# Minibinder mutations against the Sphingomonas alpina activator protein

The target was the activator protein from Sphingomonas alpina, or possibly one domain of it.

Target sequence: MAIIRNCVAAFACLGMVSPVLANPITSPAVGDPVTATASFTSSISGQSIFHTCHYQSMTGTVTGVDTITFVSGTSSDCPVSAGPGAISFPLIVRTTSTTQVKVDVLQLGSLAGYCTRSNVAFSWNNATSTAASGPQFMGVCTLQSASMTVTPSVVIAP

Starting binder: NLSKKERKKLREERELIRFYEDSMRSLRKELREGGLSKDEKAELREGMKEYKKNFLQKLEAIKNR

Computed backbone of the complex, before any changes:
Amino acid sequence: MAIIRNCVAAFACLGMVSPVLANPITSPAVGDPVTATASFTSSISGQSIFHTCHYQSMTGTVTGVDTITFVSGTSSDCPVSAGPGAISFPLIVRTTSTTQVKVDVLQLGSLAGYCTRSNVAFSWNNATSTAASGPQFMGVCTLQSASMTVTPSVVIAP
Amino acid sequence: NLSKKERKKLREERELIRFYEDSMRSLRKELREGGLSKDEKAELREGMKEYKKNFLQKLEAIKNR
């Protein structure tokens, strides 16, 4: 009975050490505020006329070991929140590698209306804390480019 | 003879229609030639239906001003 109890306790302790989710954010800490500057450029798919919203400030928090959530943003050059190049909040960003993040749901405005896509991948650069994208098809909209630079520095670990 | 207001309204309507027609031409070309998967084509078709609905609403709003 003592041997079984000790083995179960030792195995249970070792079994309780679950793998941490790959690619945690090591700084800032969970609960810490972050801000970002960003731009999102959209078009109607197949057209060469582009519209860009620049967000001078997006306000968010590190909401999980692999997650940043932006809850609002301000822009001087976007029409109201539904305009071309505008995005919807919350914007939930999850780490997927040391060089990639994904956005859970990206809702992007265009002159043809909104497009929505899940799990939209962005490249990530730890040195600049910048997420970026080139062209991605989203239906009637194309995300032509995106950039988002986070402050304070966000570091994604292996 | 139309007033200045009515001429501006007609011009706005024509520009909306032209933009919509040009946009739909581009979207139909993407549907044929964009190298889209079956799922992406279905997504584009649904988006085009929604765009048509939004266009008709905007057109009606101009007519009612």

All structures and effects on binding described here came from computation rather than experiment.

Step 1. The starting binder served as the template for L27G. Leu27, in the binder's first helix, lay against target residues Ile44, Ser45 and Val140. Predicted binding was far weaker, and the variant could not be placed reliably on the target. Glycine has no side chain to fill this space and tends to loosen helices, and either effect may have contributed.

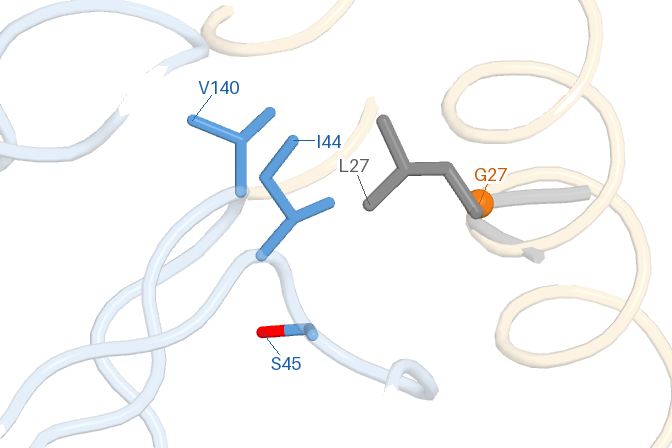
L27G laid onto the template's pose, with the old side chain in gray, the new residue in orange and target Ile44, Ser45 and Val140 in blue. These views use one predicted model apiece and draw its polar contacts as dashes; the text goes by what most predictions agree on, which may be fewer bonds.

Step 2. L27N replaced the same leucine, next to the target's Ile44, Ser45 and Val140, with a polar residue of similar size. The variant ranked much lower, and its position on the target was uncertain. A buried amide needs hydrogen-bond partners to make up for the water it sheds, and in this template it may not have found them.

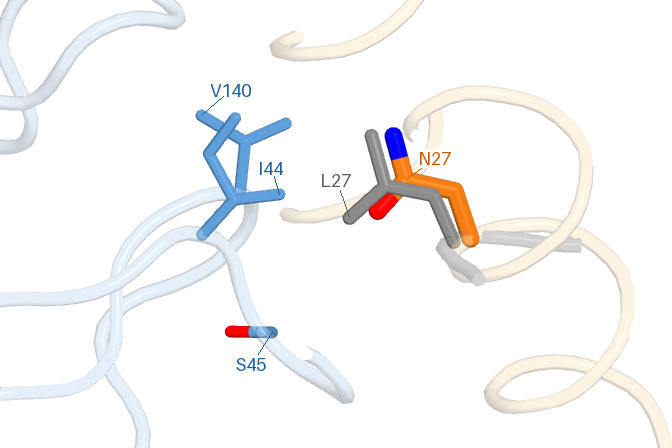
L27N laid onto the template's pose, beside target Ile44, Ser45 and Val140.

Step 3. E30D shortened Glu30, a first-helix residue that rested on the target's loop at Ser45 and Gly46. The mutation was expected to hurt badly, and no dependable binding arrangement emerged. The charge was unchanged, so the likelier causes were aspartate's shorter reach and its poorer fit in a helix.

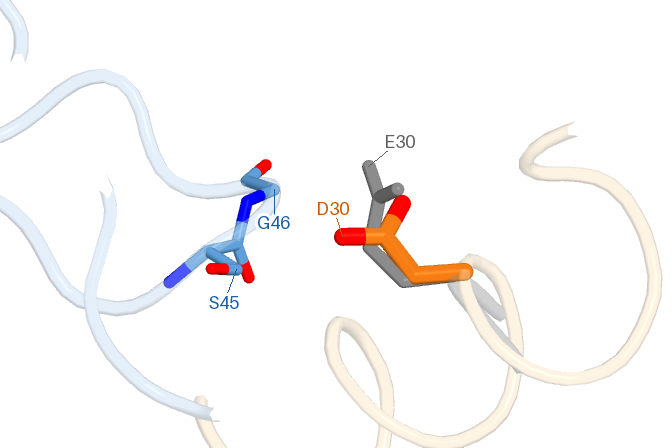
E30D with target Ser45 and Gly46.

Step 4. L27R put a long, positive side chain where the binder's Leu27 met target Ile44, Ser45 and Val140. It ranked far below the template. The model gave no trustworthy complex to inspect, but arginine was plausibly too large and too charged for a space bordered by two hydrophobic side chains.

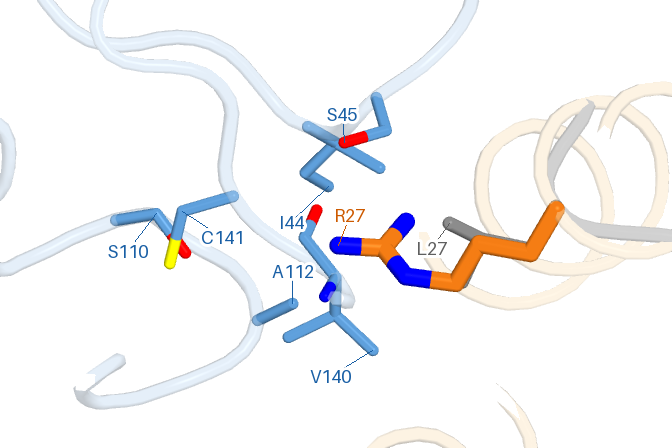
L27R laid onto the template's pose, among target Ile44, Ser45, Ser110, Ala112, Val140 and Cys141.

Step 5. E40I changed Glu40, in the binder's second helix, which leaned on the target's Phe137. Predicted binding became much weaker, with no well-defined placement. A hydrophobic residue might seem a natural partner for an aromatic ring, but glutamate may have offered something more, such as attraction to the target's nearby Arg117.

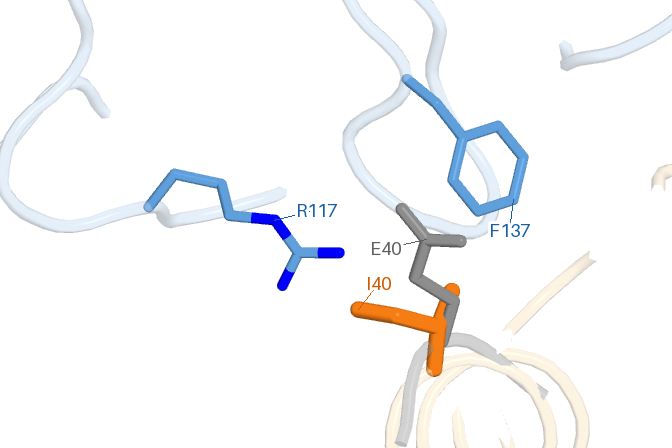
E40I with target Arg117 and Phe137.

Step 6. E40L swapped that same neighbor of target Phe137 for leucine, which suits helices better than isoleucine does. This too was expected to hurt considerably. Leu40 still touched Phe137, while the binder's Ser26 lost contact with target Gly46. Since both hydrophobic replacements fared poorly, the charge or polarity of Glu40 probably mattered, although it had no modelled salt bridge.

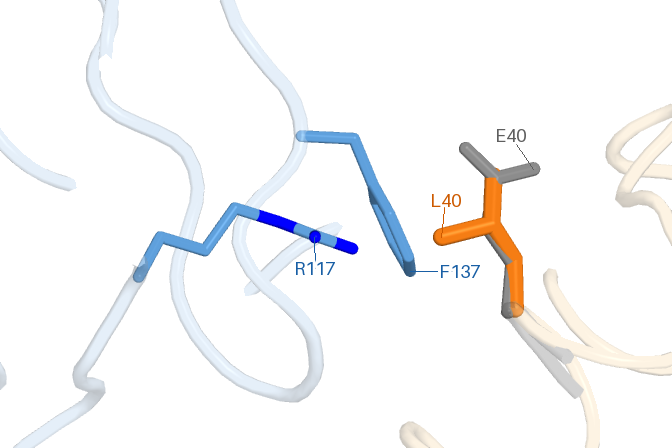
E40L with target Arg117 and Phe137.

Step 7. L44S put a small polar residue in place of Leu44, which sat in the second helix against target Phe137, Gly139 and Val140. The variant ranked much lower. Ser44 only grazed those three residues, so it likely left a hydrophobic patch poorly covered.

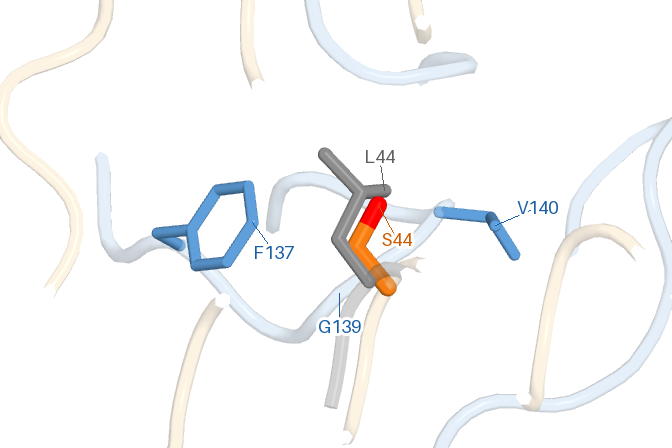
L44S with target Phe137, Gly139 and Val140.

Step 8. Y51W enlarged the aromatic ring of Tyr51, a second-helix residue whose only target partner was Ala112. Predicted binding was stronger, and this variant became the template. Trp51 kept Ala112 and also reached target Ile44, Ser110, Gly113, Tyr114, Cys115 and Val140. In the first helix, Glu15 and Leu16 gained contact with target Leu111, and Leu16 with Ala112. Meanwhile, binder Phe19 left target Ile44, Ser23 lost its hydrogen bond to target Gln47, and Ser26 left target Gly46. The broad indole ring probably covered enough of the largely nonpolar surface to outweigh these losses.

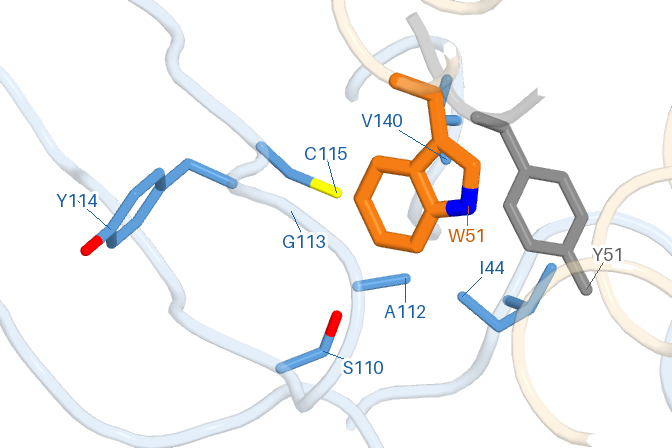
Y51W with target Ile44, Ser110, Ala112, Gly113, Tyr114, Cys115 and Val140.

Step 9. G47L added a side chain at Gly47, where the binder's second helix just brushed the target's Val140. It ranked far lower than the Trp51 template, and no reliable complex was obtained. The helix may have passed too close to the target here to leave room for leucine.

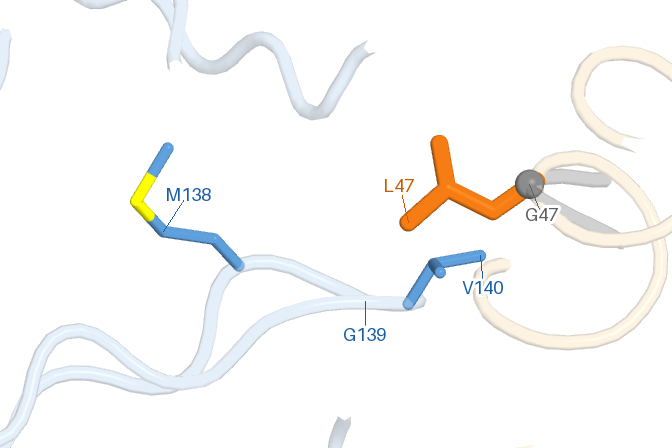
G47L laid onto the template's pose, near target Met138, Gly139 and Val140.

Step 10. L36F introduced an aromatic ring at Leu36, in the loop between the binder's helices, which touched target Phe137. Predicted binding was about the same, and the template was kept. Phe36 maintained that contact. Binder Glu15 and Phe19 both reached target Ser81, Glu15 with a hydrogen bond, but Glu30 lost target Ser45 and Leu44 lost target Val140. These gains and losses may have cancelled out.

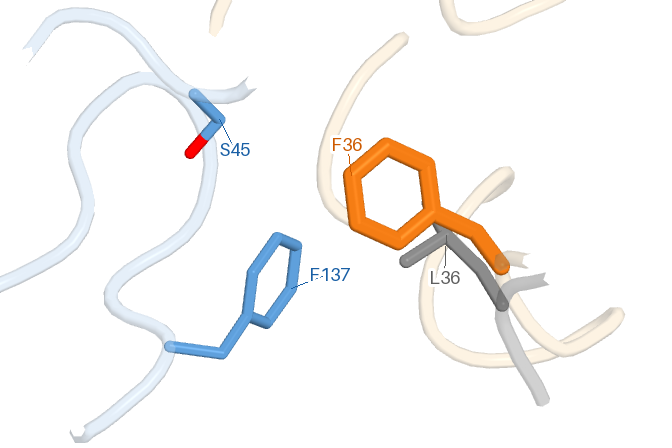
L36F with target Ser45 and Phe137.

Step 11. L27K placed lysine at the binder's Leu27, which still lay on target Ile44, Ser45 and Val140. The mutation was expected to hurt severely, and the binder's placement became uncertain. As with arginine, a long, charged side chain probably could not be accommodated in this sheltered spot.

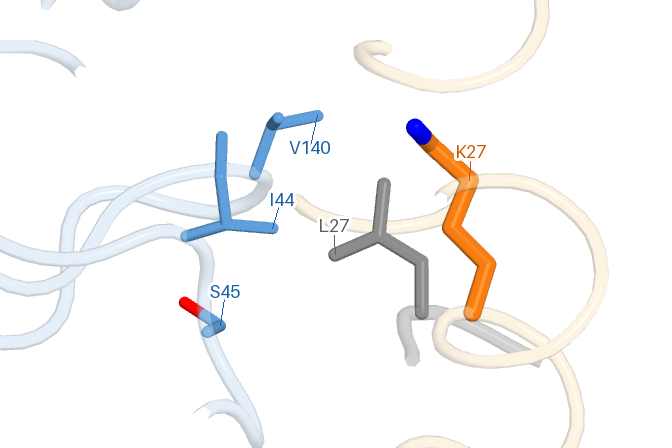
L27K laid onto the template's pose, beside target Ile44, Ser45 and Val140.

Step 12. S26Y put a large ring at Ser26, a first-helix residue that touched target Gln47 in this template. The variant ranked far lower. The binder shifted, with Tyr26 lying on target Ser45 and Gly46, and Phe19 gaining target Ile44, Gln47 and Ile49. Binder Glu15 and Leu16 came away from target Leu111, and Leu16 from Ala112. Making room for tyrosine apparently pulled the helix off that loop.

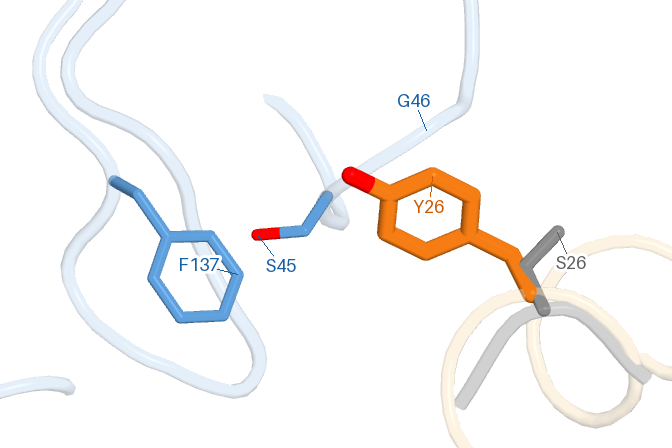
S26Y with target Ser45, Gly46 and Phe137, the old binder laid onto the new pose.

Step 13. G47P substituted proline for the binder glycine that skimmed target Val140. Predicted binding was much weaker, and the model settled on no credible arrangement. Proline disrupts a helix's backbone hydrogen bonds, and like leucine it may have added bulk where there was no space.

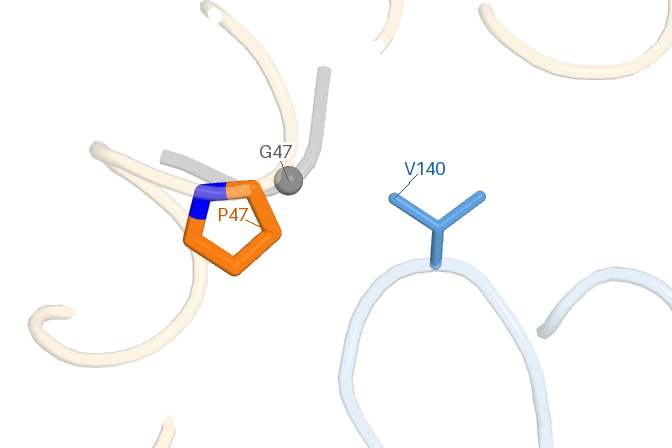
G47P with target Val140.

Step 14. F19R replaced Phe19, whose ring extended from the first helix to target Gly83, Ser110, Leu111 and Ala112. The mutation was expected to hurt. Arg19 touched target Ala82 and hydrogen-bonded to the backbone of Ser81 and Ala82, but gave up the ring's contacts. Binder Glu15 also lost target Leu111, and Tyr20 lost target Ala112. The new hydrogen bonds seemingly did not compensate for the lost nonpolar packing.

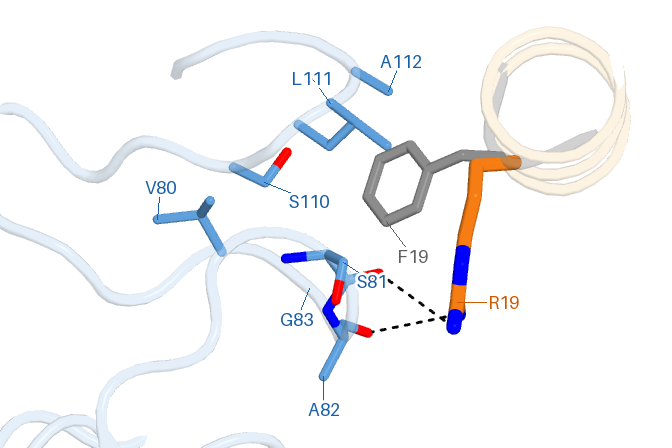
F19R with target Val80, Ser81, Ala82, Gly83, Ser110, Leu111 and Ala112.

Step 15. E30R reversed the charge of the binder's Glu30, beside target Ser45 and Gly46. The variant ranked roughly level with the template and was not carried forward. Arg30 kept both contacts, and binder Ser26 regained target Gly46. Taken with E30D, this suggested that a long, helix-friendly side chain mattered more here than the sign of its charge.

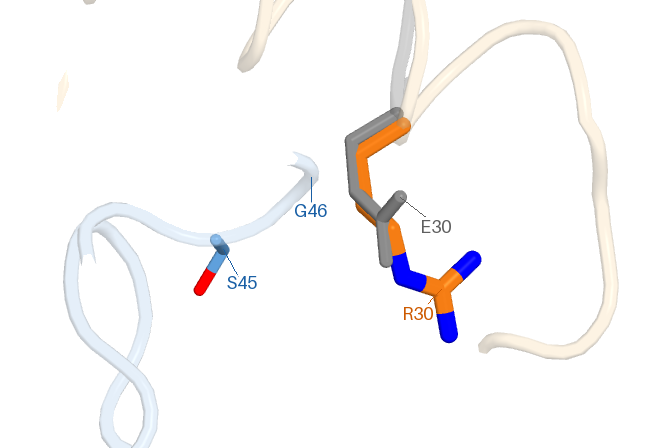
E30R with target Ser45 and Gly46.

Step 16. L44F enlarged the binder's Leu44, which in this template contacted target Gly139 and Val140. Predicted binding was far weaker. Phe44 retained both partners and added target Ser45 and Phe137, so the contacts did not explain the result. With serine also faring poorly, the site may have required something close to leucine's size and shape.

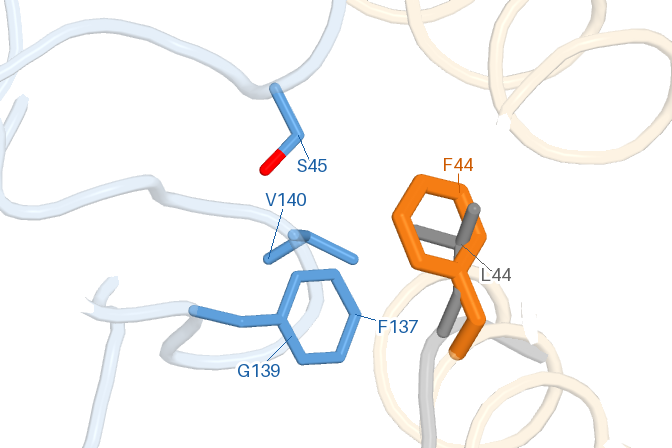
L44F with target Ser45, Phe137, Gly139 and Val140.

Step 17. L27N was applied to the Trp51 template, again replacing the leucine that lay on target Ile44, Ser45 and Val140. This time the variant ranked higher, and it became the template. Asn27 stayed against Val140 and hydrogen-bonded to the backbone of Ser45 and Val140, while its own backbone also bonded to that of Ser45. Elsewhere, binder Asn54 gained a hydrogen bond to the backbone of target Ala112, Phe19 reached target Ser81, and Ser26 touched target Gly46.

Only Y51W separated this variant from the one in step 2. By also covering target Ile44 and Val140, Trp51 may have taken over some of the leucine's packing and held the binder where the amide could find partners.

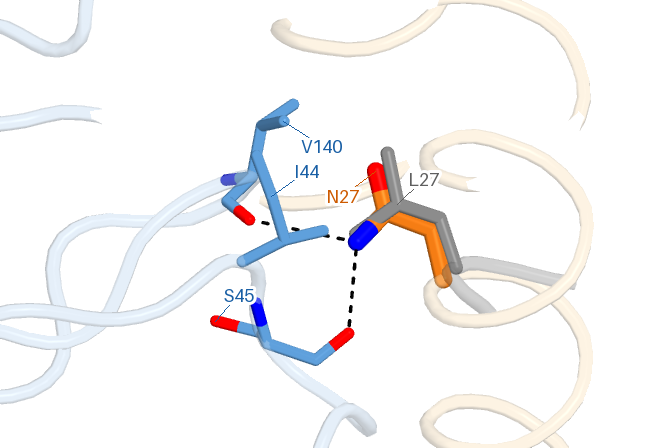
L27N with target Ile44, Ser45 and Val140.

Step 18. F19V shrank the binder's Phe19, which now contacted target Ile44, Ser81, Gly83, Ser110, Leu111 and Ala112. Predicted binding was weaker, so the template stayed. Val19 kept only Leu111 and Ala112, and added Ala82. Binder Trp51 picked up target Ser110 and Lys58 reached target Ala112, but Asn54 lost its hydrogen bond to Ala112. Valine, though hydrophobic, was probably too small to span the surface the ring had covered.

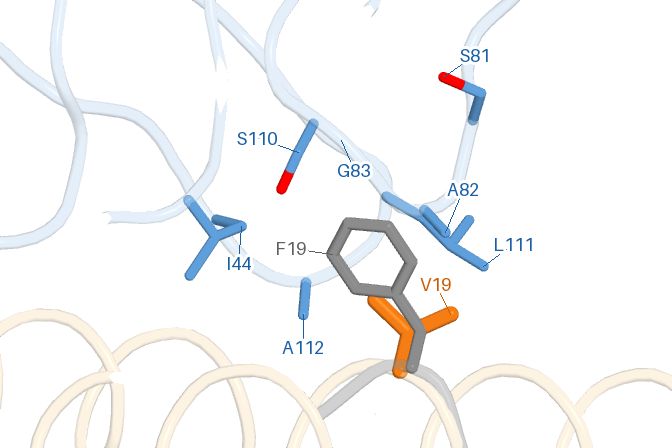
F19V with target Ile44, Ser81, Ala82, Gly83, Ser110, Leu111 and Ala112.

The best design overall was the template from step 17, carrying Y51W and L27N. It ranked far higher than the starting binder, and its interface was predicted with confidence.

Final binder: NLSKKERKKLREERELIRFYEDSMRSNRKELREGGLSKDEKAELREGMKEWKKNFLQKLEAIKNR

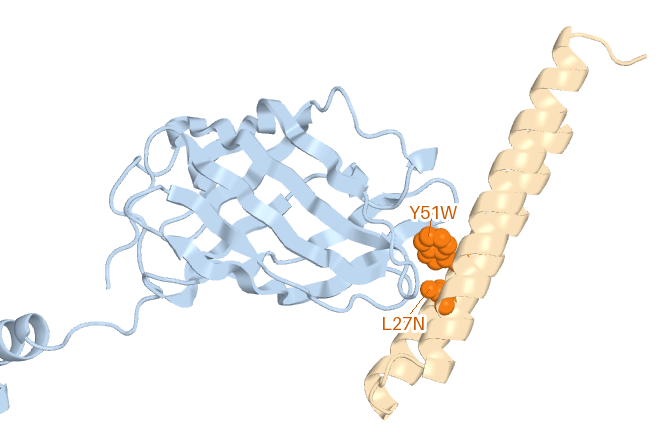
The whole final complex, with the target in pale blue, the binder in pale orange and the side chains that differ from the start as orange spheres.

The predictions favored large aromatic side chains at two binder positions: Trp51 across target Ile44, Ala112 to Cys115 and Val140, and Phe19 over the Ser110 to Ala112 stretch. At binder position 27 they favored asparagine, bonded to the backbone of target Ser45 and Val140, but only with Trp51 present. With Tyr51, leucine was preferred.

Around target Phe137 to Val140, they favored Leu44, Gly47 and Glu40 on the binder, with either leucine or phenylalanine at position 36. Binder Glu43, which was never varied, formed a salt bridge with target Arg117. Along the target's Ser45 to Gln47 loop, the preference was for the small Ser26 and a long side chain of either charge at position 30.

The binder changes to avoid, by these predictions, were glycine or a long positive residue at 27, tyrosine at 26, aspartate at 30, aliphatic residues at 40, a much smaller or bulkier residue at 44, leucine or proline at 47, and loss of the ring at 19.